Side-chain replacements in an antibody against ferrous iron transport protein A

The antibody covered a surface of Ruminococcus ferrous iron transport protein A made up of the N-terminal segment, neighboring strands, and the loops and short helices around them. All structures and effects on binding described here came from computation rather than experiment.

Target sequence: MPSEKPVRPLHTLAYGETAVITSMYLHGAIRQRLQDLGWITGTAVRCLHTAGGGDPTAYAVRGGVVALRKCDAKMILVQ

Starting antibody Fv: VH: EVQLVESGGGLVKPGGSLRLSCAASGFTFSNSVMHWVRQTPEKRLEWVATIVSGENVKYFPDSVKGRFTISRDNAKNSLYLQMNSLRAEDTAVYYCARQRYIYRSSTVLKALVWGQGTTVTVSS VL: DIVMTQTPLSLSVTPGQPASISCKSSQRDLGYKENIYPNWYLQKPGQSPQLLIYYTSNRESGVPDRFSGSGSGTDFTLKISRVEAEDVGVYYCMQLDYLPFTFGGGTKVEIK

This is the structural model for those sequences.
Amino acid sequence: MPSEKPVRPLHTLAYGETAVITSMYLHGAIRQRLQDLGWITGTAVRCLHTAGGGDPTAYAVRGGVVALRKCDAKMILVQ
Amino acid sequence: EVQLVESGGGLVKPGGSLRLSCAASGFTFSNSVMHWVRQTPEKRLEWVATIVSGENVKYFPDSVKGRFTISRDNAKNSLYLQMNSLRAEDTAVYYCARQRYIYRSSTVLKALVWGQGTTVTVSS
Amino acid sequence: DIVMTQTPLSLSVTPGQPASISCKSSQRDLGYKENIYPNWYLQKPGQSPQLLIYYTSNRESGVPDRFSGSGSGTDFTLKISRVEAEDVGVYYCMQLDYLPFTFGGGTKVEIK
């Protein structure tokens, strides 16, 4: 486990980078949908691609892909 | 061993400002999620602020949002709480806290390690 | 917000006897798998809070085995199998899973 890495917001992942979800602070329907798709603590997430305008960014968890805006991705902490 | 030592508490009038400091040692401060938690005279504990490492992502409850800000100086291993527009209900002992992570094969666990506390009194 | 309700507000216990503290959370997201996993803290007189139990039932290093935590869903319990004089103080449950982070109101434990 990479316990010496900084704990940081999801939106700071570089293209191709993988990290482990440590916290989920979104609320409401989007939180519920992400958790149903396996976005829970301890699960790996990979940054796939950012749209040409820089937002949203595509992320992969458990083989599924979700596009998240920076305002949402910053509420998910990874390491 | 982890040590967290708060300072900067004191007596301040309503509407005033105060800056609290927390000196950290015994862990990699720059990688850590840090919090402020306060304890009211009635012994109720309230979370006040969180700062994430490496970025300026910060979280606050509605009771202090817009009045308090949290900051860090990783070169000095120091955490700060700037409190503005203070109210009588902000009277409390303010604790600095480190979010400790415990890794297991299928999950990540979290707990707080607390500092010594510094007392803030907001009174006419 | 997830409200953490502790009972009783205070306990007066004969040394060597058991004590039990309840912490109940308000229901937040029915139908989803992620639950809260409270931590328990003890604040001894004149001290800052110290971790006793994390993730519902795991004892922190150095905490005597007379302390145990249990529970699931919304109902959680801290038990002290044989209360000693050094166990006096205020016990708090806390959830660190959802913003805003919230604490129970505390349970004062005294020796009679």
């Amino acid at each position: 486990m990479p316990s010496e890495k900084p704990v940081r917001p999801l939106h700071t992942l570089a293209y191709g980078e993988t990290a482990v979800i440590t916290s989920m602070y979104l609320h409401g329907a989007i939180r519920q949908r992400l958790q149903d798709l396996g976005w829970i603590t301890g699960t790996a997430v990979r940054c796939l691609h950012t749209a040409g305008g820089g937002d949203p960014t595509a992320y992969a968890v458990r083989g599924g892909v979700v596009a998240l805006r920076k305002c949402d991705a910053k509420m998910i902490l990874v390491q | 061993e982890v040590q967290l030592v708060e300072s900067g508490g004191g007596l301040v009038k309503p509407g005033g400002s105060l800056r609290l400091s927390c000196a950290a040692s015994g862990f990699t401060f720059s990688n850590s999620v840090m919090h402020w938690v306060r304890q009211t005279p009635e012994k109720r504990l309230e979370w006040v602020a969180t700062i994430v490492s490496g970025e300026n992502v910060k979280y606050f409850p509605d009771s202090v949002k817009g009045r308090f800000t949290i900051s860090r100086d990783n070169a000095k291993n120091s955490l700060y709480l700037q409190m503005n527009s203070l109210r009588a209900e902000d009277t409390a002992v303010y604790y600095c806290a480190r979010q400790r992570y415990i890794y297991r094969s299928s999950t990540v666990l979290k707990a707080l390690v607390w500092g010594q506390g510094t007392t803030v009194t907001v009174s006419s | 917000d997830i409200v953490m309700t502790q009972t009783p507000l205070s306990l007066s216990v004969t040394p060597g006897q058991p004590a039990s503290i309840s912490c109940k959370s308000s229901q937040r997201d029915l139908g989803y798998k992620e639950n809260i996993y409270p931590n328990w803290y003890l604040q001894k007189p004149g001290q800052s809070p110290q971790l006793l139990i994390y993730y519902t039932s795991n004892r922190e290093s150095g905490v005597p085995d007379r302390f145990s935590g249990s529970g699931s869903g919304t109902d959680f319990t801290l038990k002290i199998s044989r209360v000693e004089a050094e166990d006096v103080g205020v016990y708090y449950c806390m959830q660190l899973d959802y913003l805003p982070f919230t604490f129970g109101g505390g349970t004062k434990v005294e020796i009679k």

HC and LC mark the antibody's heavy and light chains, each numbered sequentially rather than by an antibody scheme. Every round was judged against the current lead, the best design up to that point.

Round 1 changed HC valine 57 to leucine and LC asparagine 35 to lysine. The valine rested on target Pro9, while the asparagine had no stable partner. Predicted recognition of the target about equaled that of the starting design, which remained the lead. Leucine also reached target Lys74, but HC Tyr59 lost its hydrogen bond to that residue's backbone, so gains and losses may have canceled.

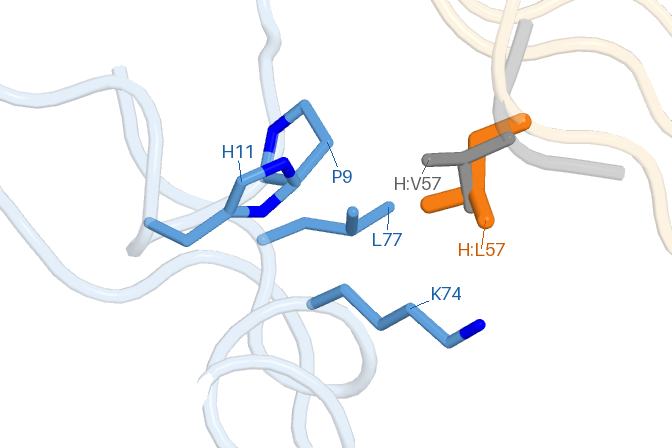
HC valine 57 to leucine, with the old side chain gray, the new one orange, and target Pro9, His11, Lys74 and Leu77 blue. These views use one predicted model apiece and draw its polar contacts as dashes; the text follows the consensus of the predictions, so the two can differ.

Round 2 changed LC phenylalanine 101 to tyrosine, at a ring that lay against target Tyr25. Taken on its own, the replacement appeared to disfavor modelled binding. Tyrosine added a hydrogen bond to Tyr25, but heavy-chain contacts with target Pro9 and Thr41 disappeared. Accommodating the hydroxyl may have shifted the wider interface.

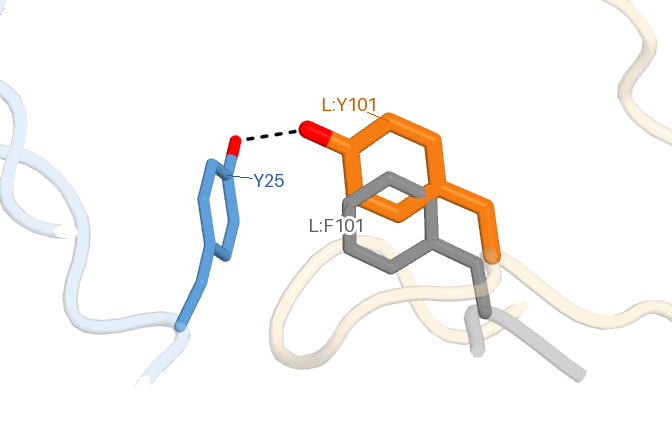
LC phenylalanine 101 to tyrosine, beside target Tyr25.

Round 3 changed HC tyrosine 101 to arginine and HC tyrosine 103 to asparagine. The first ring touched target Val7 and Thr22; the second touched Ser3 and hydrogen-bonded to Gln79. Predicted affinity fell relative to the lead. Arginine kept Val7 and bonded to Gln79 and the target Lys5 backbone, while asparagine only grazed Gln79. The new polar contacts probably could not repay the lost aromatic packing.

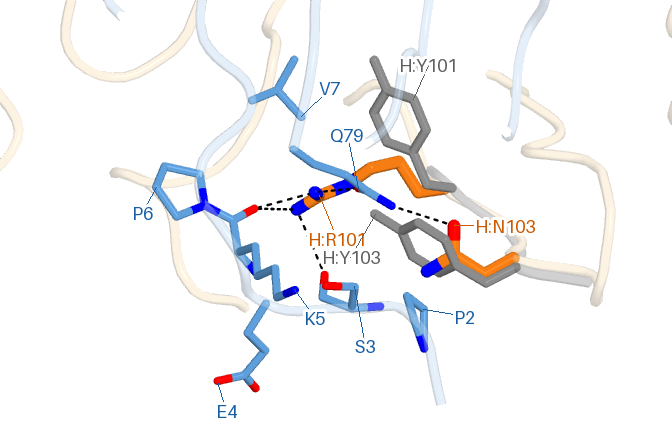
HC tyrosine 101 to arginine and tyrosine 103 to asparagine, with target Ser3, Lys5, Val7 and Gln79.

Round 4 changed HC valine 52 to phenylalanine. The valine nestled among target Arg8, Pro9 and Leu77. Computed binding deteriorated sharply. The complex could not be modelled reliably, so the new contacts were unknown, but the ring was plausibly too large for this space.

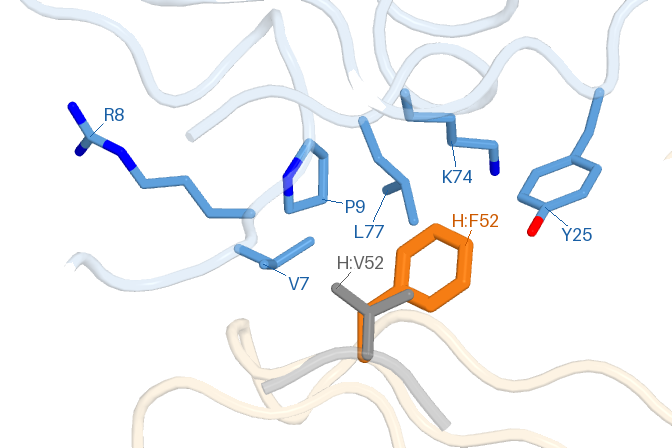
HC valine 52 to phenylalanine, among target Arg8, Pro9 and Leu77.

Round 5 changed HC glutamine 99 to histidine and LC glycine 31 to lysine. The glutamine brushed target Ser23 and Tyr25, and the glycine made no lasting contact. The predicted effect on binding was positive, and both replacements entered the lead. Histidine made the same light contacts and lysine found no partner, but neighboring LC Tyr32 gained packing against target Ala29. The benefit may have been indirect and could not be assigned to either replacement.

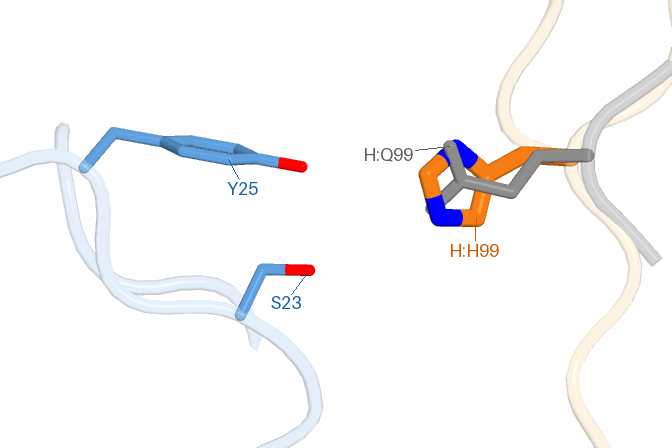
HC glutamine 99 to histidine, near target Ser23 and Tyr25.

Round 6 changed HC valine 57 to methionine, again at the contact with target Pro9. Modelled recognition about matched that of the current lead, so valine stayed. Like leucine, methionine extended to target Lys74, suggesting that extra reach here was tolerated but added little.

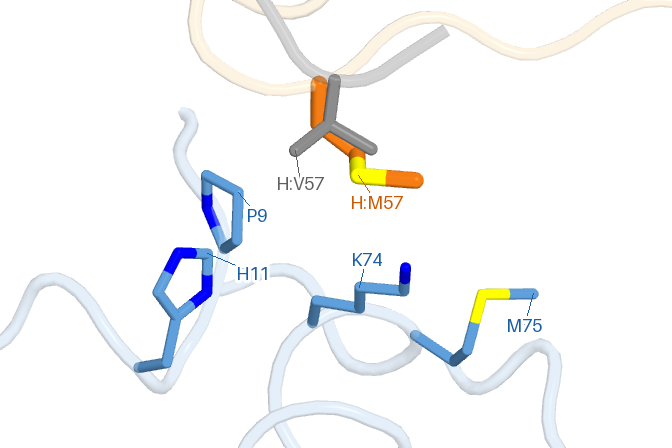
HC valine 57 to methionine, with target Pro9, His11, Lys74 and Met75.

Round 7 changed LC tyrosine 32 to phenylalanine. The tyrosine lay across target Gly28, Ala29 and Gln32. By itself, the replacement appeared neutral for predicted binding and was not kept. Phenylalanine preserved those contacts, implying that the hydroxyl contributed little.

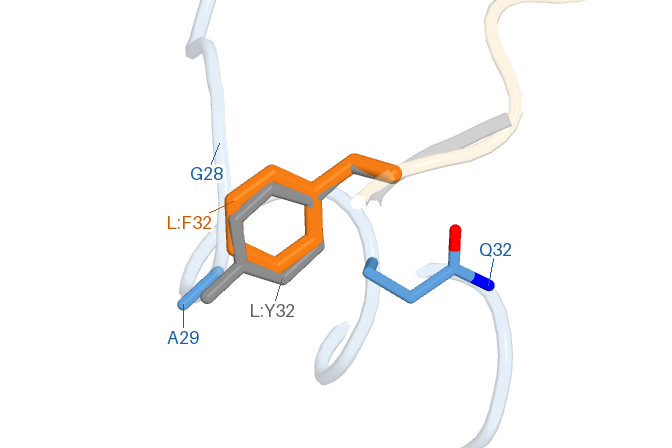
LC tyrosine 32 to phenylalanine, beside target Gly28, Ala29 and Gln32.

Round 8 changed HC glutamate 55 to glycine and HC asparagine 56 to aspartate. Neither engaged the target consistently in the current lead. Computed affinity rose, and the pair was carried forward. Aspartate skimmed target Pro9, His11 and Thr12, while HC Asn31 bonded to the target Glu4 backbone and HC Ser53 met target Pro6. Glycine's flexibility, the relocated negative charge, or both may have helped the loop settle.

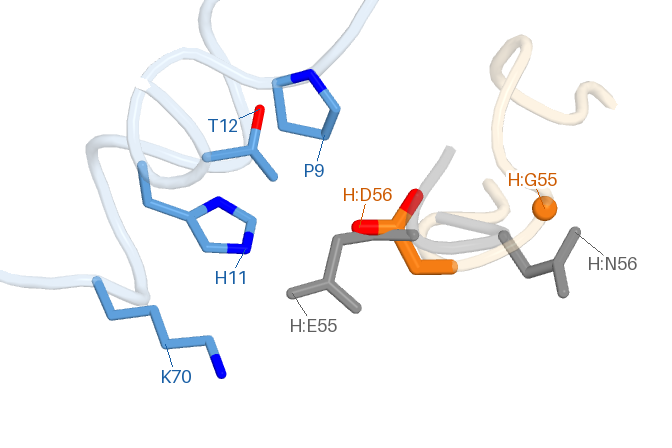
HC glutamate 55 to glycine and asparagine 56 to aspartate, near target Pro9, His11, Thr12 and Lys70.

Round 9 changed HC serine 106 to aspartate. The serine lay just within reach of target Thr41 and Gly42. Predicted binding remained comparable, and the lead was unchanged. Aspartate only brushed Thr41, consistent with a peripheral position that could accept a charge.

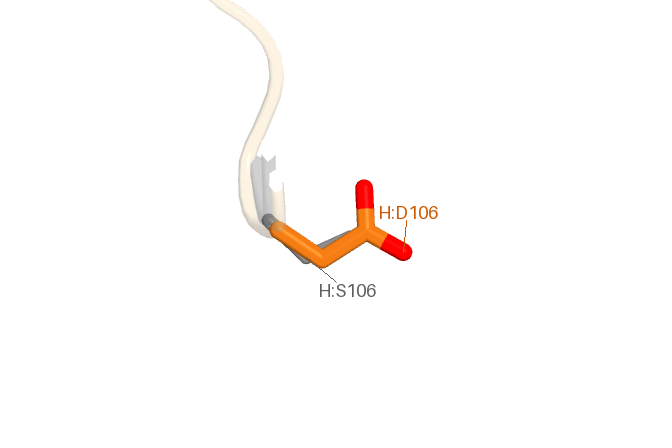
HC serine 106 to aspartate, with no target residue near enough to show.

Round 10 changed HC aspartate 56 to leucine and HC tyrosine 59 to glutamine. The aspartate lightly touched target Pro9, His11 and Thr12; the tyrosine pressed against Tyr25 and Met75 and bonded to the Lys74 backbone. The computed effect on binding was strongly negative. Leucine scarcely reached Thr12, and glutamine kept only a faint contact with Met75. Losing the tyrosine was the likelier cause, although it was not tested alone.

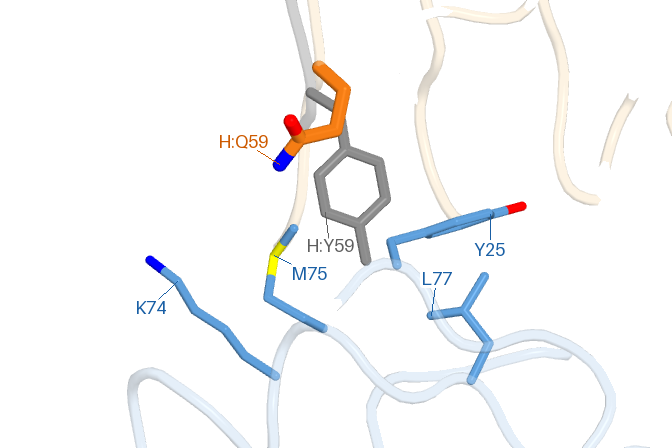
HC tyrosine 59 to glutamine, with target Tyr25, Lys74, Met75 and Leu77.

Round 11 changed LC tyrosine 98 to phenylalanine, where the ring leaned on target Arg31. In this variant, expected recognition was on a par with the lead, which kept its tyrosine. Phenylalanine held the same contact, so the ring seemed sufficient.

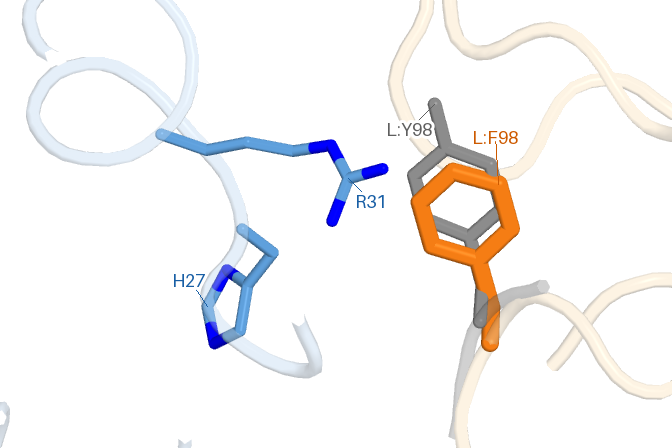
LC tyrosine 98 to phenylalanine, near target His27 and Arg31.

Round 12 changed HC valine 33 to isoleucine and LC phenylalanine 101 to glycine. The old residues touched target Val7 and Tyr25, respectively. Taken together, the replacements appeared to disfavor predicted binding severely, and no dependable binding geometry emerged. Removing the ring could have left a cavity and isoleucine could have crowded Val7, but their effects were inseparable.

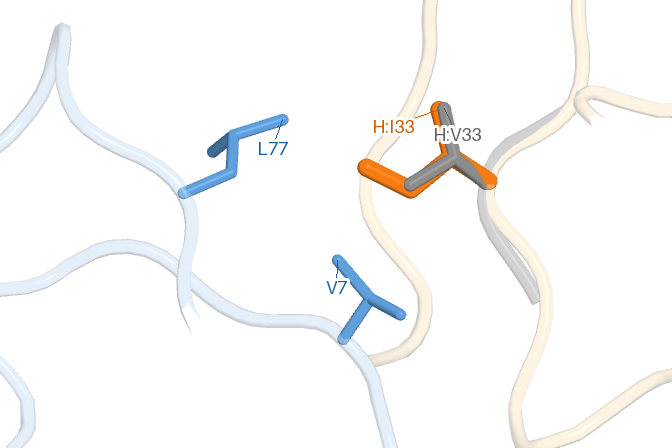
HC valine 33 to isoleucine, beside target Val7 and Leu77.

Round 13 changed HC aspartate 56 to phenylalanine and LC leucine 99 to asparagine. The aspartate skirted target Pro9, His11 and Thr12, and the leucine sat against Tyr25. Modelled affinity fell. Phenylalanine found no stable partner, while asparagine kept Tyr25 and bonded to target His27. HC Ser53 lost its packing on target Pro6 and its backbone pairing with Val7, which may have outweighed the new bond.

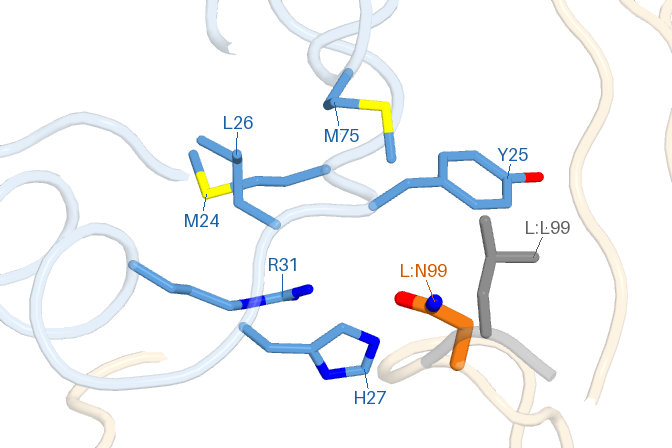
LC leucine 99 to asparagine, with target Tyr25, His27 and Arg31.

Round 14 changed HC serine 30 to glycine and HC serine 53 to threonine. The first serine grazed target Pro6; the second packed against it and bonded to the target Val7 backbone through both side chain and backbone. Predicted binding deteriorated. Glycine still grazed Pro6, while threonine packed against Val7 but lost the backbone-to-backbone bond. Its extra methyl may have disturbed that pairing, though the glycine could also have contributed.

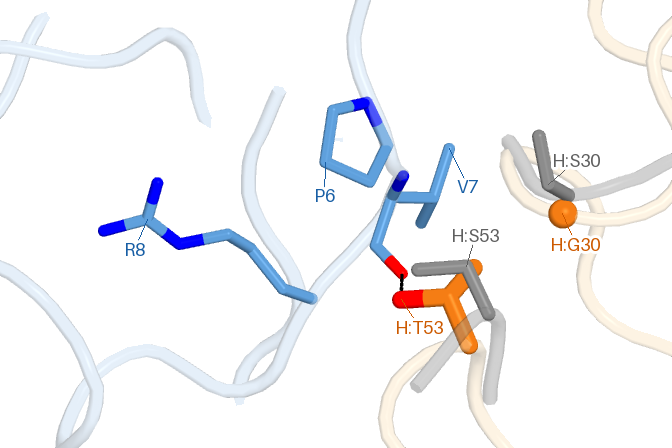
HC serine 30 to glycine and serine 53 to threonine, along target Pro6, Val7 and Arg8.

Round 15 changed HC histidine 99 to valine and HC valine 108 to serine. The histidine brushed target Ser23 and Tyr25, and the original valine rested on Thr41. The modelled effect on binding was negative. Position 99 lost touch with the target, and serine made only glancing contacts around target Thr22 and Thr41. Looser packing at either site could have been responsible.

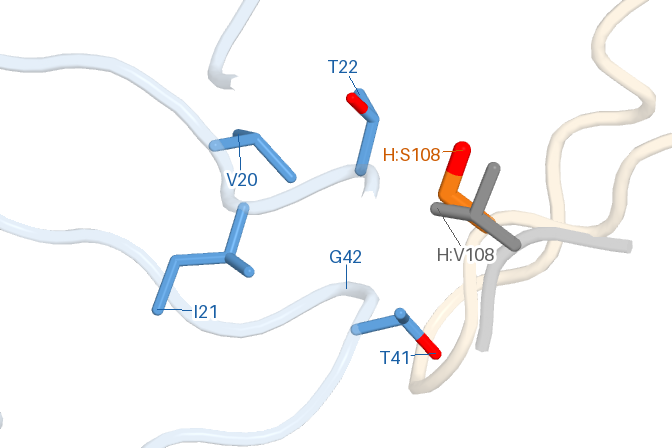
HC valine 108 to serine, near target Ile21, Thr22, Thr41 and Gly42.

Round 16 repeated HC histidine 99 to valine, beside target Ser23 and Tyr25, and added LC tyrosine 32 to lysine. That tyrosine covered target Gly28, Ala29 and Gln32. Predicted recognition was poorer than in the current lead. Valine again had no steady partner, and lysine retained only Gln32. Losing the flat ring probably mattered, but the valine shared with round 15 might have explained both results.

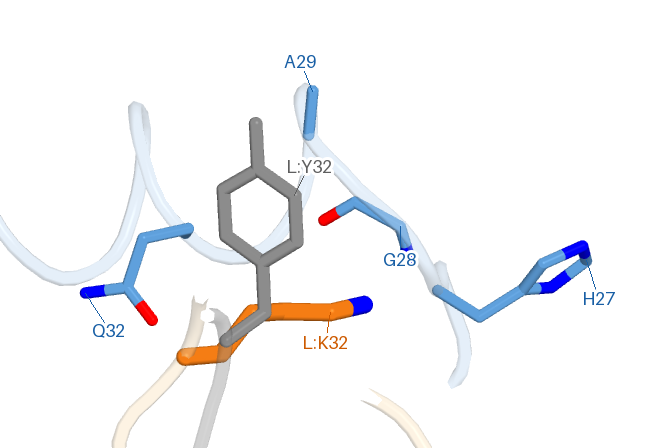
LC tyrosine 32 to lysine, with target His27, Gly28, Ala29 and Gln32.

Round 17 changed HC lysine 110 to serine. In the current lead, the lysine made only marginal contact with target Thr22, Ser23 and Thr41. Taken on its own, the replacement appeared to favor computed binding, and it joined the lead. Serine itself hardly touched Thr22, but HC Thr107 and Val108 gained hydrogen bonds to Thr41, and Val108 packed against Thr22. Removing a long, charged side chain probably let its neighbors fit more closely.

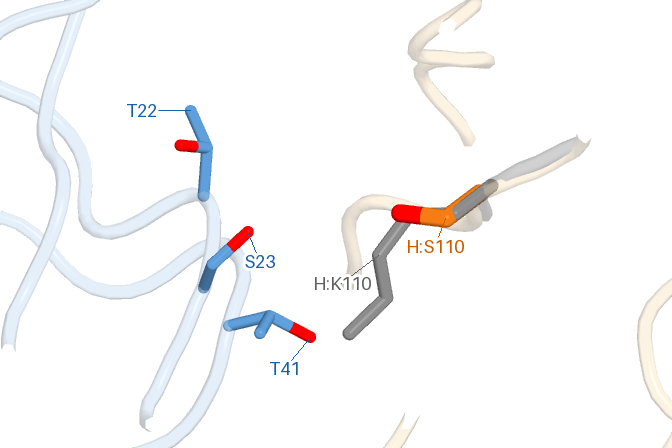
HC lysine 110 to serine, near target Thr22, Ser23 and Thr41.

Round 18 changed HC serine 53 to lysine. The serine lay against target Pro6 and was hydrogen-bonded to the Val7 backbone. Predicted affinity fell steeply, and the antibody could not be placed with confidence. As with threonine, the likely difficulty was added bulk where the backbones ran close together.

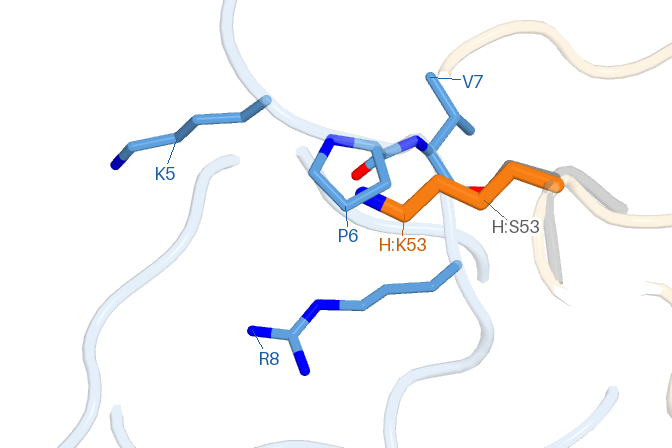
HC serine 53 to lysine, overlaid on the lead's pose with target Lys5, Pro6, Val7 and Arg8.

The best design came from round 17, with predicted binding far better than at the start. It carried HC glutamate 55 to glycine, asparagine 56 to aspartate, glutamine 99 to histidine and lysine 110 to serine, together with LC glycine 31 to lysine.

Final antibody Fv: VH: EVQLVESGGGLVKPGGSLRLSCAASGFTFSNSVMHWVRQTPEKRLEWVATIVSGGDVKYFPDSVKGRFTISRDNAKNSLYLQMNSLRAEDTAVYYCARHRYIYRSSTVLSALVWGQGTTVTVSS VL: DIVMTQTPLSLSVTPGQPASISCKSSQRDLKYKENIYPNWYLQKPGQSPQLLIYYTSNRESGVPDRFSGSGSGTDFTLKISRVEAEDVGVYYCMQLDYLPFTFGGGTKVEIK

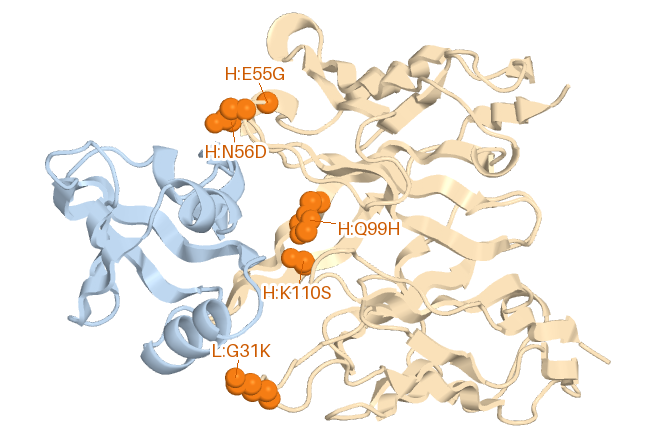
The final complex, with the target pale blue, the antibody pale orange, and side chains that differ from the start as orange spheres.

Along the target's N-terminal segment, the predictions favored a close fit: HC Asn31 and a small HC Ser53 paired with the target Val7 backbone, flanked by compact valines at HC 33 and 52. They favored aromatic or hydrophobic side chains around target Tyr25, supplied by HC Tyr59, LC Leu99 and LC Phe101, and keeping the tyrosine pair at HC 101 and 103. Either tyrosine or phenylalanine served at LC 32 and 98. Near target Thr41, serine at HC 110 seemed to leave room for HC Thr107 and Val108. The HC Gly55 and Asp56 pair, and HC His99 with LC Lys31, were favored despite little direct contact.

The predictions argued against bulk at HC 52 or 53, a hydroxyl on LC Phe101, and trading interface rings for nonaromatic side chains. Longer side chains at HC 57 brought no predicted gain, and a new hydrogen bond was a poor bargain when established packing was lost with it.